The starting design was a 63-residue minibinder of four helices, modeled against the type IV pilus assembly protein PilZ from Hirschia, where it lay mostly across strands and loops.

Target sequence: MSDLSTKRLLVRNIGAKDRRRFRRVIHETTARCLWKDGHEFNAKTVDLCGGGVSLRTDEPCNLGDQIIIYVDQLGRLAGTAARKTEEGFAVSVKFVPQKLDKFVDQLTWIVNQRSLGLEDDRLSRRRTSSGQLIATYESGIVAQCNVIDISLLGVALRTSGPRPEIGSRVQIGRKAGRCARYVENGFAVEFLK

Starting design: DEKEELREFLFMEDEEFEKTLDEMRKVFKKNGFTDEEVDELIAGAKDSIAGIIAFFSLYLLLQ

Predicted starting complex, target first:
């Protein structure tokens, strides 16, 4: 791809107030989308601005439906399906005033990054955690644990005390699961559905 | 009920979402998480559907 600046885009506010309307940024990237009923689908962005995003997708929409969109590099957008387009549909996004400036800066950064070849500075996250959880085993033992890792399906815990039997039920706060395996100085809990 | 709470959290608009995150931070800190750790968890929640669900799940483990 060309290293030449396609055009550094300063997003300006234009619209109901002339100074606040945004210029649209043509930027194709992956968007992971979620309807309120739990249906998840992938789309591509077509363009973005401070007022919303246009999506390329075969996904049907009803205007006014709430949608959450996770756009690569831009994060979480909460909006509503606002109009159907030739390529899919457009989502209207309302930002509180303070976050509108951040979103504009992110769009500008993406444009400049592509023209300059710069990358975000990202560091690997450490897995250590200071946080403590209270796990209650089927045996009745109450154990204080530290979080090693958490995911959609479960949690890995460190404890200096006894571990529950593999397969046994473990209650942690409002969630329940089963001990799925042992790890060094701890165990993993798989959440019940 | 938990499923409905998750749906409500997933679909919060920005103002309510940030306010809710501020309240959740208090729960994490009460349970020994540092501000840096909470910042990382919140960043994950803003980065992906998987991240926000994991964040909410961890919150429930602290309740």
């Amino acid at each position: 791809m060309s290293d030449l600046s396609t055009k550094r885009l300063l997003v300006r506010n234009i619209g109901a107030k002339d100074r606040r309307r945004f210029r649209r940024v043509i930027h194709e990237t992956t968007a992971r989308c979620l309807w309120k009923d739990g249906h998840e689908f992938n789309a591509k962005t077509v363009d973005l601005c401070g007022g919303g995003v246009s999506l390329r997708t075969d996904e049907p929409c009803n205007l006014g439906d709430q949608i959450i969109i996770y756009v690569d590099q831009l994060g979480r957008l909460a909006g509503t399906a606002a109009r159907k387009t030739e390529e899919g549909f457009a989502v209207s996004v309302k930002f509180v005033p303070q976050k509108l400036d951040k979103f504009v800066d992110q769009l500008t950064w993406i444009v400049n990054q592509r023209s300059l070849g710069l990358e975000d500075d990202r560091l690997s996250r450490r897995r250590t955690s200071s946080g403590q959880l209270i796990a209650t085993y089927e045996s009745g033992i109450v154990a204080q644990c530290n979080v090693i890792d958490i995911s959609l399906l479960g949690v890995a815990l460190r404890t200096s005390g006894p571990r529950p039997e593999i397969g046994s039920r473990v209650q942690i706060g409002r969630k329940a699961g089963r001990c799925a395996r042992y790890v060094e100085n701890g165990f993993a809990v798989e959440f019940l559905k | 009920d938990e499923k409905e709470e998750l749906r409500e959290f997933l679909f919060m608009e920005d103002e309510e979402f940030e306010k809710t995150l501020d309240e959740m931070r208090k729960v994490f800190k009460k349970n020994g998480f540092t501000d840096e750790e909470v910042d990382e968890l919140i960043a994950g929640a803003k980065d992906s559907i998987a991240g926000i669900i994991a964040f909410f799940s961890l919150y429930l483990l602290l309740q």

In helix 1, binder Phe11 nestled among target Leu34, Trp35, Lys36 and Gln66 through Ile68. In helix 4, binder Leu61 occupied a second hydrophobic patch, including target Leu133, Ile172 and Phe191. Backbone hydrogen bonds tied the binder to target Tyr70 and Arg76. All structures and binding effects described here were computed, and none was tested experimentally.

Each mutant was built on the best design so far, the baseline, and compared with it. The first carried M12G, at a loop methionine whose backbone hydrogen-bonded to target Arg76. Predicted affinity was lower, and the mutant could not be placed reliably on the target. Glycine may have made the loop too flexible.

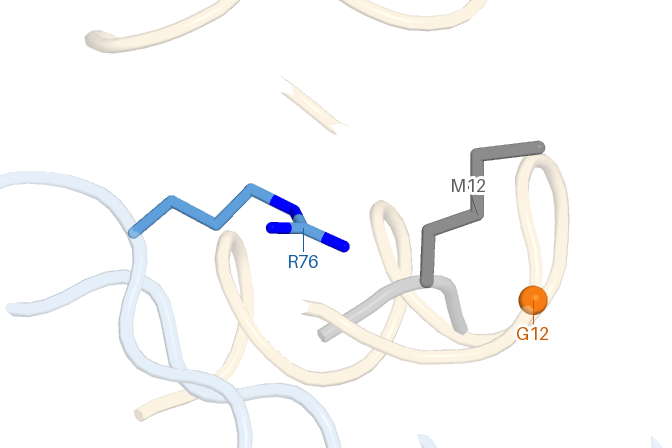
M12G is overlaid on the earlier pose near target Arg76, with the old side chain gray, the new residue orange and the target blue. Dashes in these pictures mark polar contacts in a single prediction; only those that persist from model to model count as bonds in the text.

E2L removed a helix 1 salt bridge to target Lys175, while S48A changed a loop serine that grazed target Tyr70. Computed binding went down. No dependable pose emerged, so the lost charge pairing was only a possible cause.

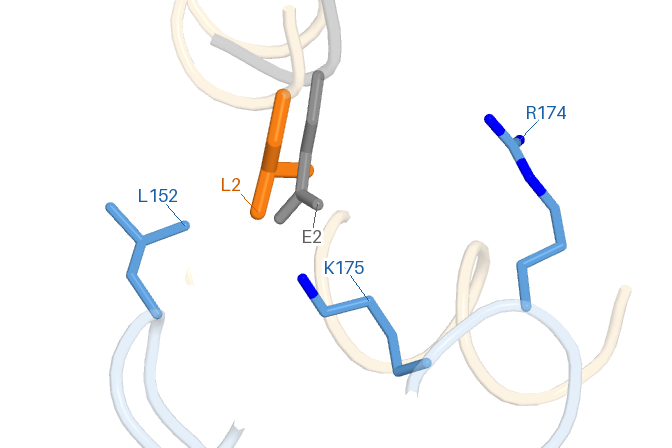
E2L is shown with target Leu152, Arg174 and Lys175.

E5N and L58K replaced a helix 1 glutamate paired with target Arg174 and a helix 4 leucine resting on target Ile150. Predicted affinity was about the same, and the starting design remained the baseline. Neither new residue held a contact, suggesting that the old interactions were dispensable in this design.

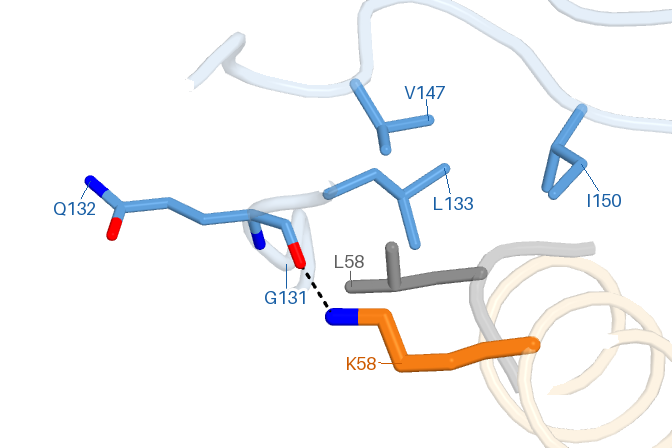
L58K is shown near target Leu133, Val147 and Ile150.

F33Y added a hydroxyl to a loop phenylalanine that lay against target Gly131. The mutation was predicted to boost binding and entered the baseline. Binder Tyr33 kept that contact, packed against target Gln132 and hydrogen-bonded to its backbone, while binder Asn31 lost its own bond there. The hydroxyl probably gave the ring a polar anchor on the target strand.

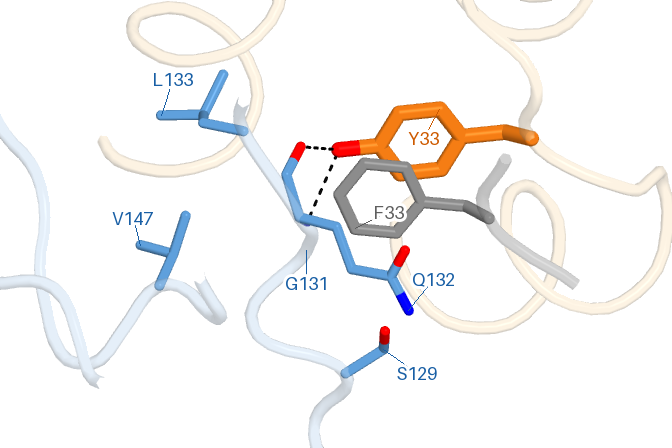
F33Y is shown with target Gly131, Gln132 and Leu133.

Y33M exchanged that tyrosine for methionine, and L60A shortened a helix 4 residue whose backbone bonded to target Arg174. Together they were predicted to diminish binding. Neither replacement stayed in touch with the target. Losing the ring and hydroxyl was a plausible cause, though L60A may have contributed.

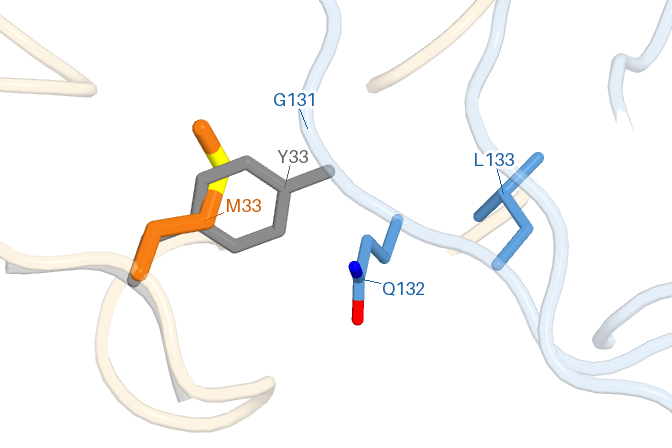
Y33M is shown beside target Gly131, Gln132 and Leu133.

E2L was next paired with A45V. Binder Glu2 now touched target Leu152 and formed salt bridges with Arg174 and Lys175, while the backbone of binder Ala45, in helix 3, bonded to target Tyr70. Predicted affinity was lower. The binder shifted, its leucine only skimming target Lys175 and its valine holding no contact. Both E2L mutants were consistent with this basic patch preferring an acid, but neither isolated the mutation.

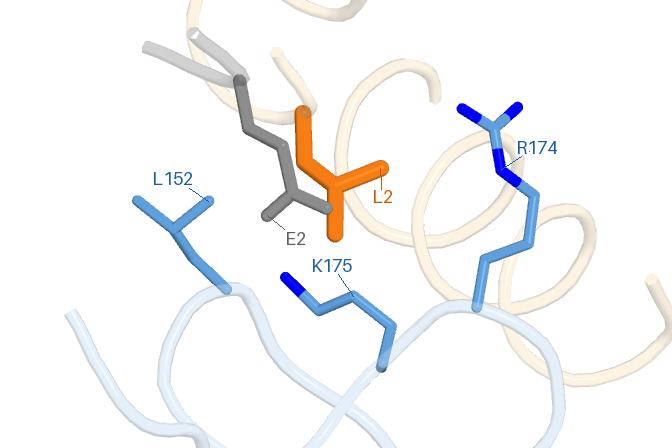
E2L is shown near target Leu152, Arg174 and Lys175.

K46R altered a helix 3 lysine bonded backbone to backbone with target Arg76, and I52N a helix 4 isoleucine that brushed target Tyr70 and Arg76. Computed binding fell. The backbone bond survived and the asparagine hydrogen-bonded to target Tyr70, so the local contacts did not explain the decline.

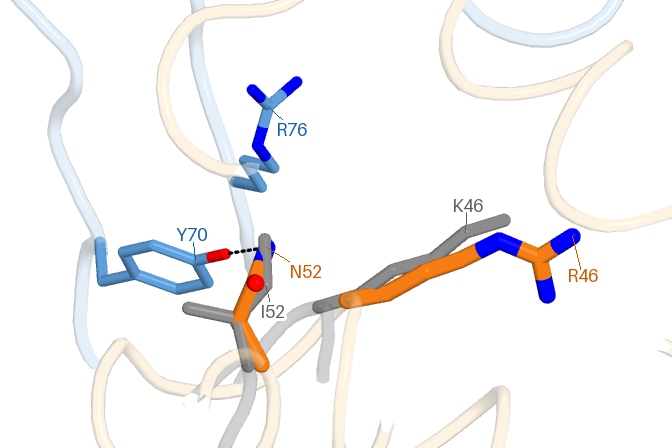
K46R and I52N are shown with target Tyr70 and Arg76.

L62A trimmed a leucine at the end of helix 4 that leaned on target Leu133. Predicted affinity was essentially unchanged, and the baseline kept leucine. Alanine lost the contact, but binder Ile53 and Ser57 picked up interactions with target Ser151, perhaps compensating.

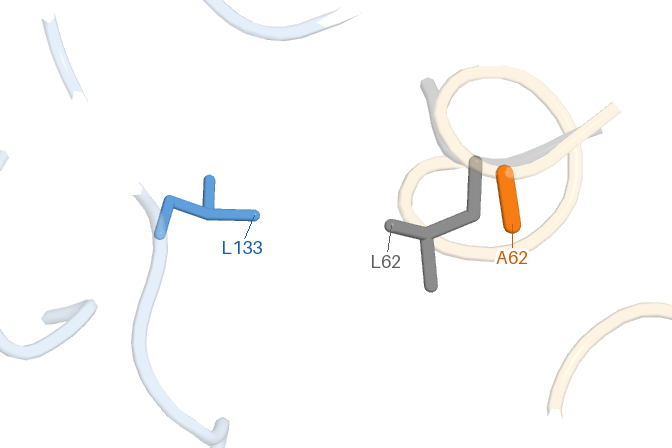
L62A is shown beside target Leu133.

E13S changed a loop glutamate in glancing contact with target Ala78, and I49Y enlarged a helix 4 residue lying on target Glu40 and Tyr70. Computed binding went up, and both mutations were carried forward. The serine made no lasting contact, whereas binder Tyr49 kept the old packing, reached target Arg32 and hydrogen-bonded to target Glu40. A ring with a polar tip seemed suited to this partly charged surface, although its effect was not separated from that of E13S.

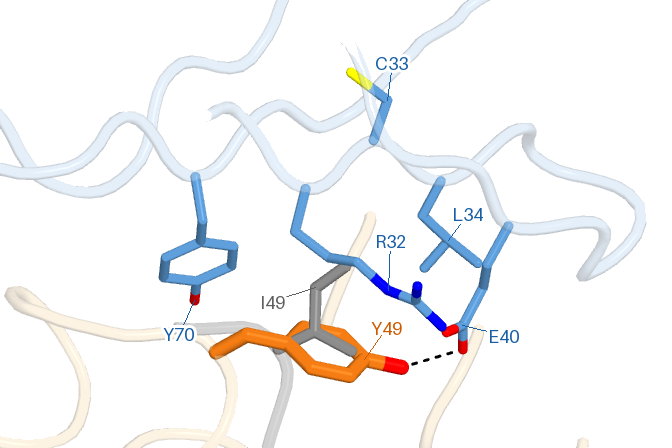
I49Y is shown among target Arg32, Leu34, Glu40 and Tyr70.

R7E reversed the charge of a helix 1 arginine that bonded to the backbone of target Lys36 and touched Asp37. Alongside it, I53A shortened a helix 4 residue resting on target Ser151. The pair was predicted to diminish binding. In a shifted pose, binder Glu7 scarcely reached target Gly38, and the alanine met target Leu152. Repulsion from target Asp37 and reduced helix 4 bulk were both possible causes.

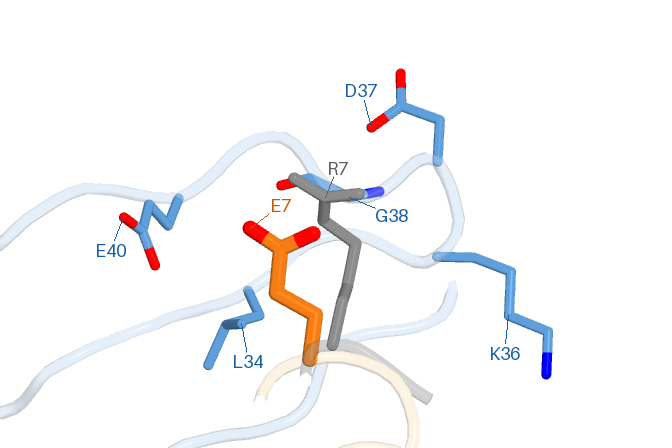
R7E is shown with target Lys36, Asp37, Gly38 and Glu40.

L6I and L61I swapped leucines for their isomer, the first against target Leu152 and the second in the patch around target Leu133 and Phe191. Predicted affinity was lower. Most contacts persisted, but binder Ile61 no longer reached target Ile150. Branching nearer the backbone may have fitted the patch, or either helix, less well.

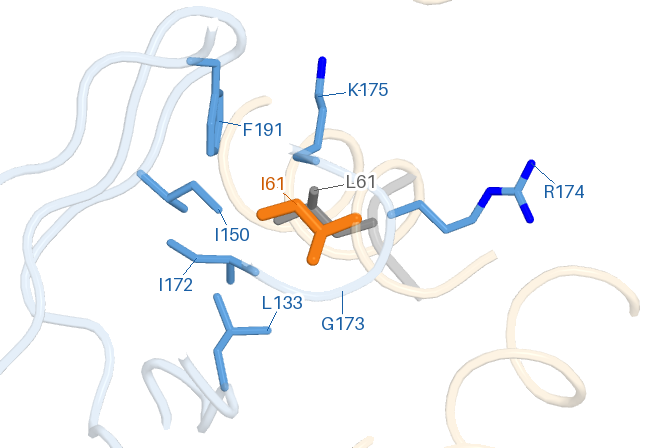
L61I is shown among target Leu133, Ile150, Ile172 and Phe191.

R7H and L10I both lay in helix 1, where the arginine engaged target Lys36 and Asp37, and the leucine touched target Leu34 and bonded through its backbone to target Arg76. Predicted affinity was higher, making this mutant the baseline. Binder His7 hydrogen-bonded to the backbones of target Trp35, Lys36 and Gly38. Binder Ile10 kept its backbone bond and now packed against target Ile68 and Tyr70. The compact histidine may have matched the target loop more closely, but either mutation could have supplied the gain.

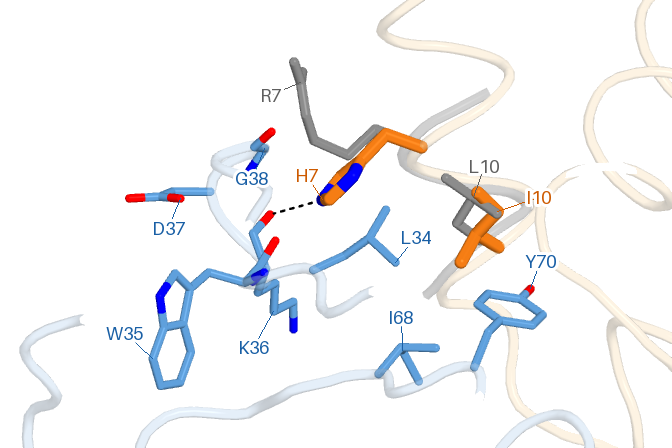
R7H and L10I are shown with target Leu34 through Gly38, Ile68 and Tyr70.

Y33F removed the hydroxyl from the tyrosine bonded to the backbone of target Gln132. Computed binding went down sharply. The phenylalanine still touched target Gly131 but lost Gln132 altogether. This single reversal supported the hydroxyl as the source of the earlier gain.

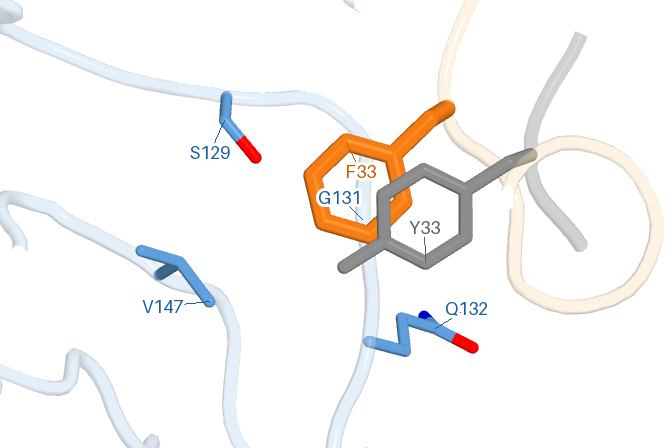
Y33F is shown with target Ser129, Gly131, Gln132 and Val147.

Another mutant combined the same Y33F mutation with D47E, lengthening a helix 3 aspartate that grazed target Gly75. It was predicted to diminish binding. The pose moved, leaving the ring on target Ser129 and Gly131 and the glutamate only brushing target Tyr70 and Gly75. The longer acid apparently could not fully make up for the missing hydroxyl.

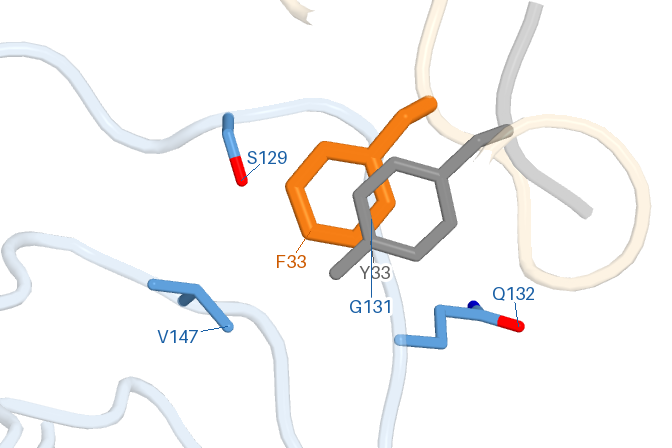
Y33F is shown near target Ser129, Gly131 and Gln132.

M12G and K46E changed residues that by now touched the target only lightly, the methionine at Arg76 and the lysine at Gly75 and Arg76. Predicted affinity was far lower. There was no trustworthy pose to interpret, though a looser loop or the charge reversal might have disturbed the binder's shape.

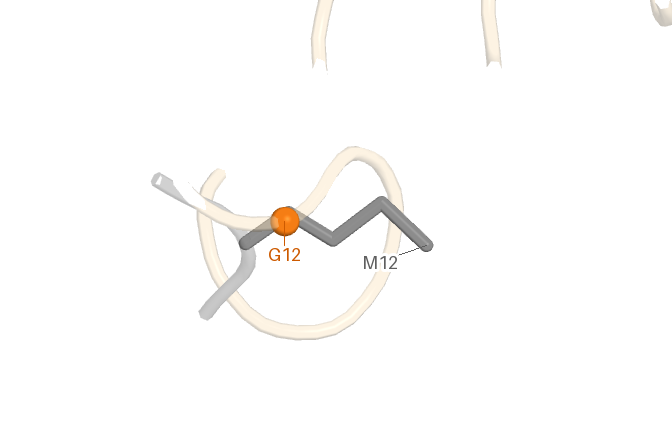
M12G is overlaid on the earlier pose, with no target residue close enough to draw.

In helix 4, G51L enlarged a glycine with no stable target contact, and L58A shortened a leucine lying on target Leu133 and Ile150. Computed binding dropped steeply, and the binder's placement became uncertain. Since binder Leu58 had earlier been replaced without apparent cost, crowding at position 51 or a greater reliance on Leu58 in this baseline may have been responsible.

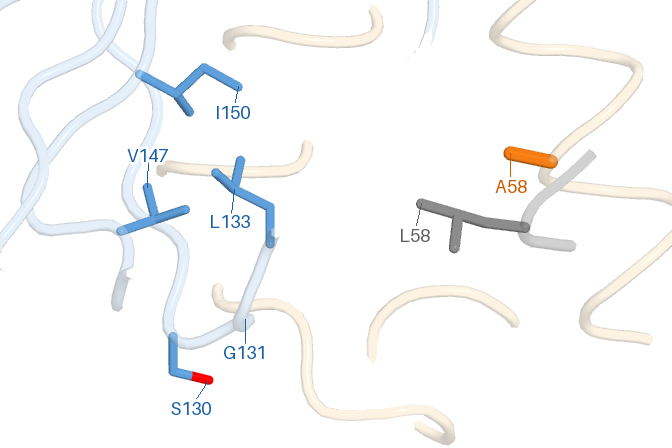
L58A is shown near target Leu133, Val147 and Ile150.

L62S put a small polar residue in place of the helix 4 leucine that touched only target Leu133. It was predicted to diminish binding greatly. Serine held no contact, and the losses spread: binder His7 lost its bond to target Trp35, and binder Leu61 its packing on target Ile172. Alanine had been tolerated in an earlier baseline, so serine's polarity or weaker helix preference seemed likelier causes than size alone.

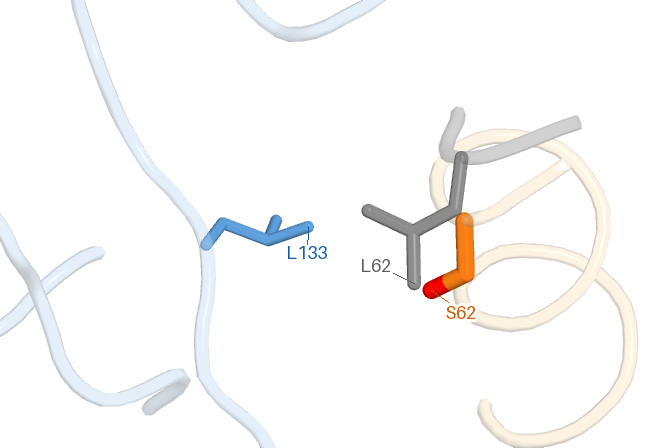
L62S is shown beside target Leu133.

L58H and L60K made helix 4 more polar, replacing the leucine on target Leu133 and Ile150 and another that skimmed target Leu152 and Arg174. Predicted affinity was much lower. Histidine retained only target Ile150, and lysine found no steady partner. Poorer hydrophobic coverage and a positive charge near target Arg174 could each have contributed.

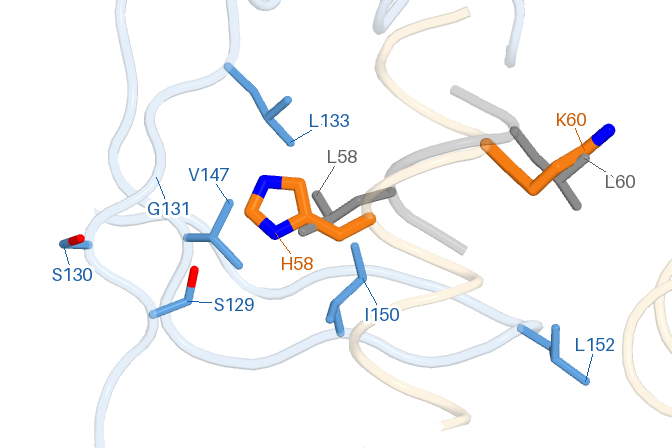
L58H and L60K are shown with target Leu133, Ile150 and Leu152.

The best design overall carried R7H, L10I, E13S, F33Y and I49Y. Its predicted affinity was far higher than that of the starting design, and its interface was modeled with confidence.

Final design: DEKEELHEFIFMSDEEFEKTLDEMRKVFKKNGYTDEEVDELIAGAKDSYAGIIAFFSLYLLLQ

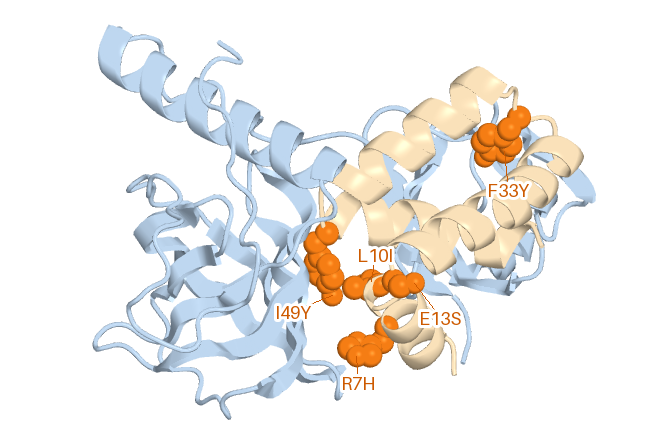
The final complex is shown with the target pale blue, the binder pale orange and the mutated side chains as orange spheres.

The predictions favored a binder that covered both hydrophobic patches and hydrogen-bonded to the target backbone nearby. On one side, binder Ile10 and Phe11 supplied nonpolar bulk around target Ile68, with binder His7 bonding to the adjacent loop. On the other, binder Leu58, Leu61 and Leu62 gathered around target Leu133, and binder Ser57 bonded to the backbones of target Ser151 and Leu152. The clearest single preference was for tyrosine at binder position 33, reaching the backbone of target Gln132. Paired mutations also pointed to tyrosine at position 49, facing target Glu40, and an acid at position 2, facing target Lys175.

The predictions disfavored removing the hydroxyl of binder Tyr33, placing glycine at position 12 or placing serine at position 62. With less certainty, because the mutations came in pairs, they also argued against an acid at position 7, isoleucine at position 61 and making positions 58 and 60 polar together.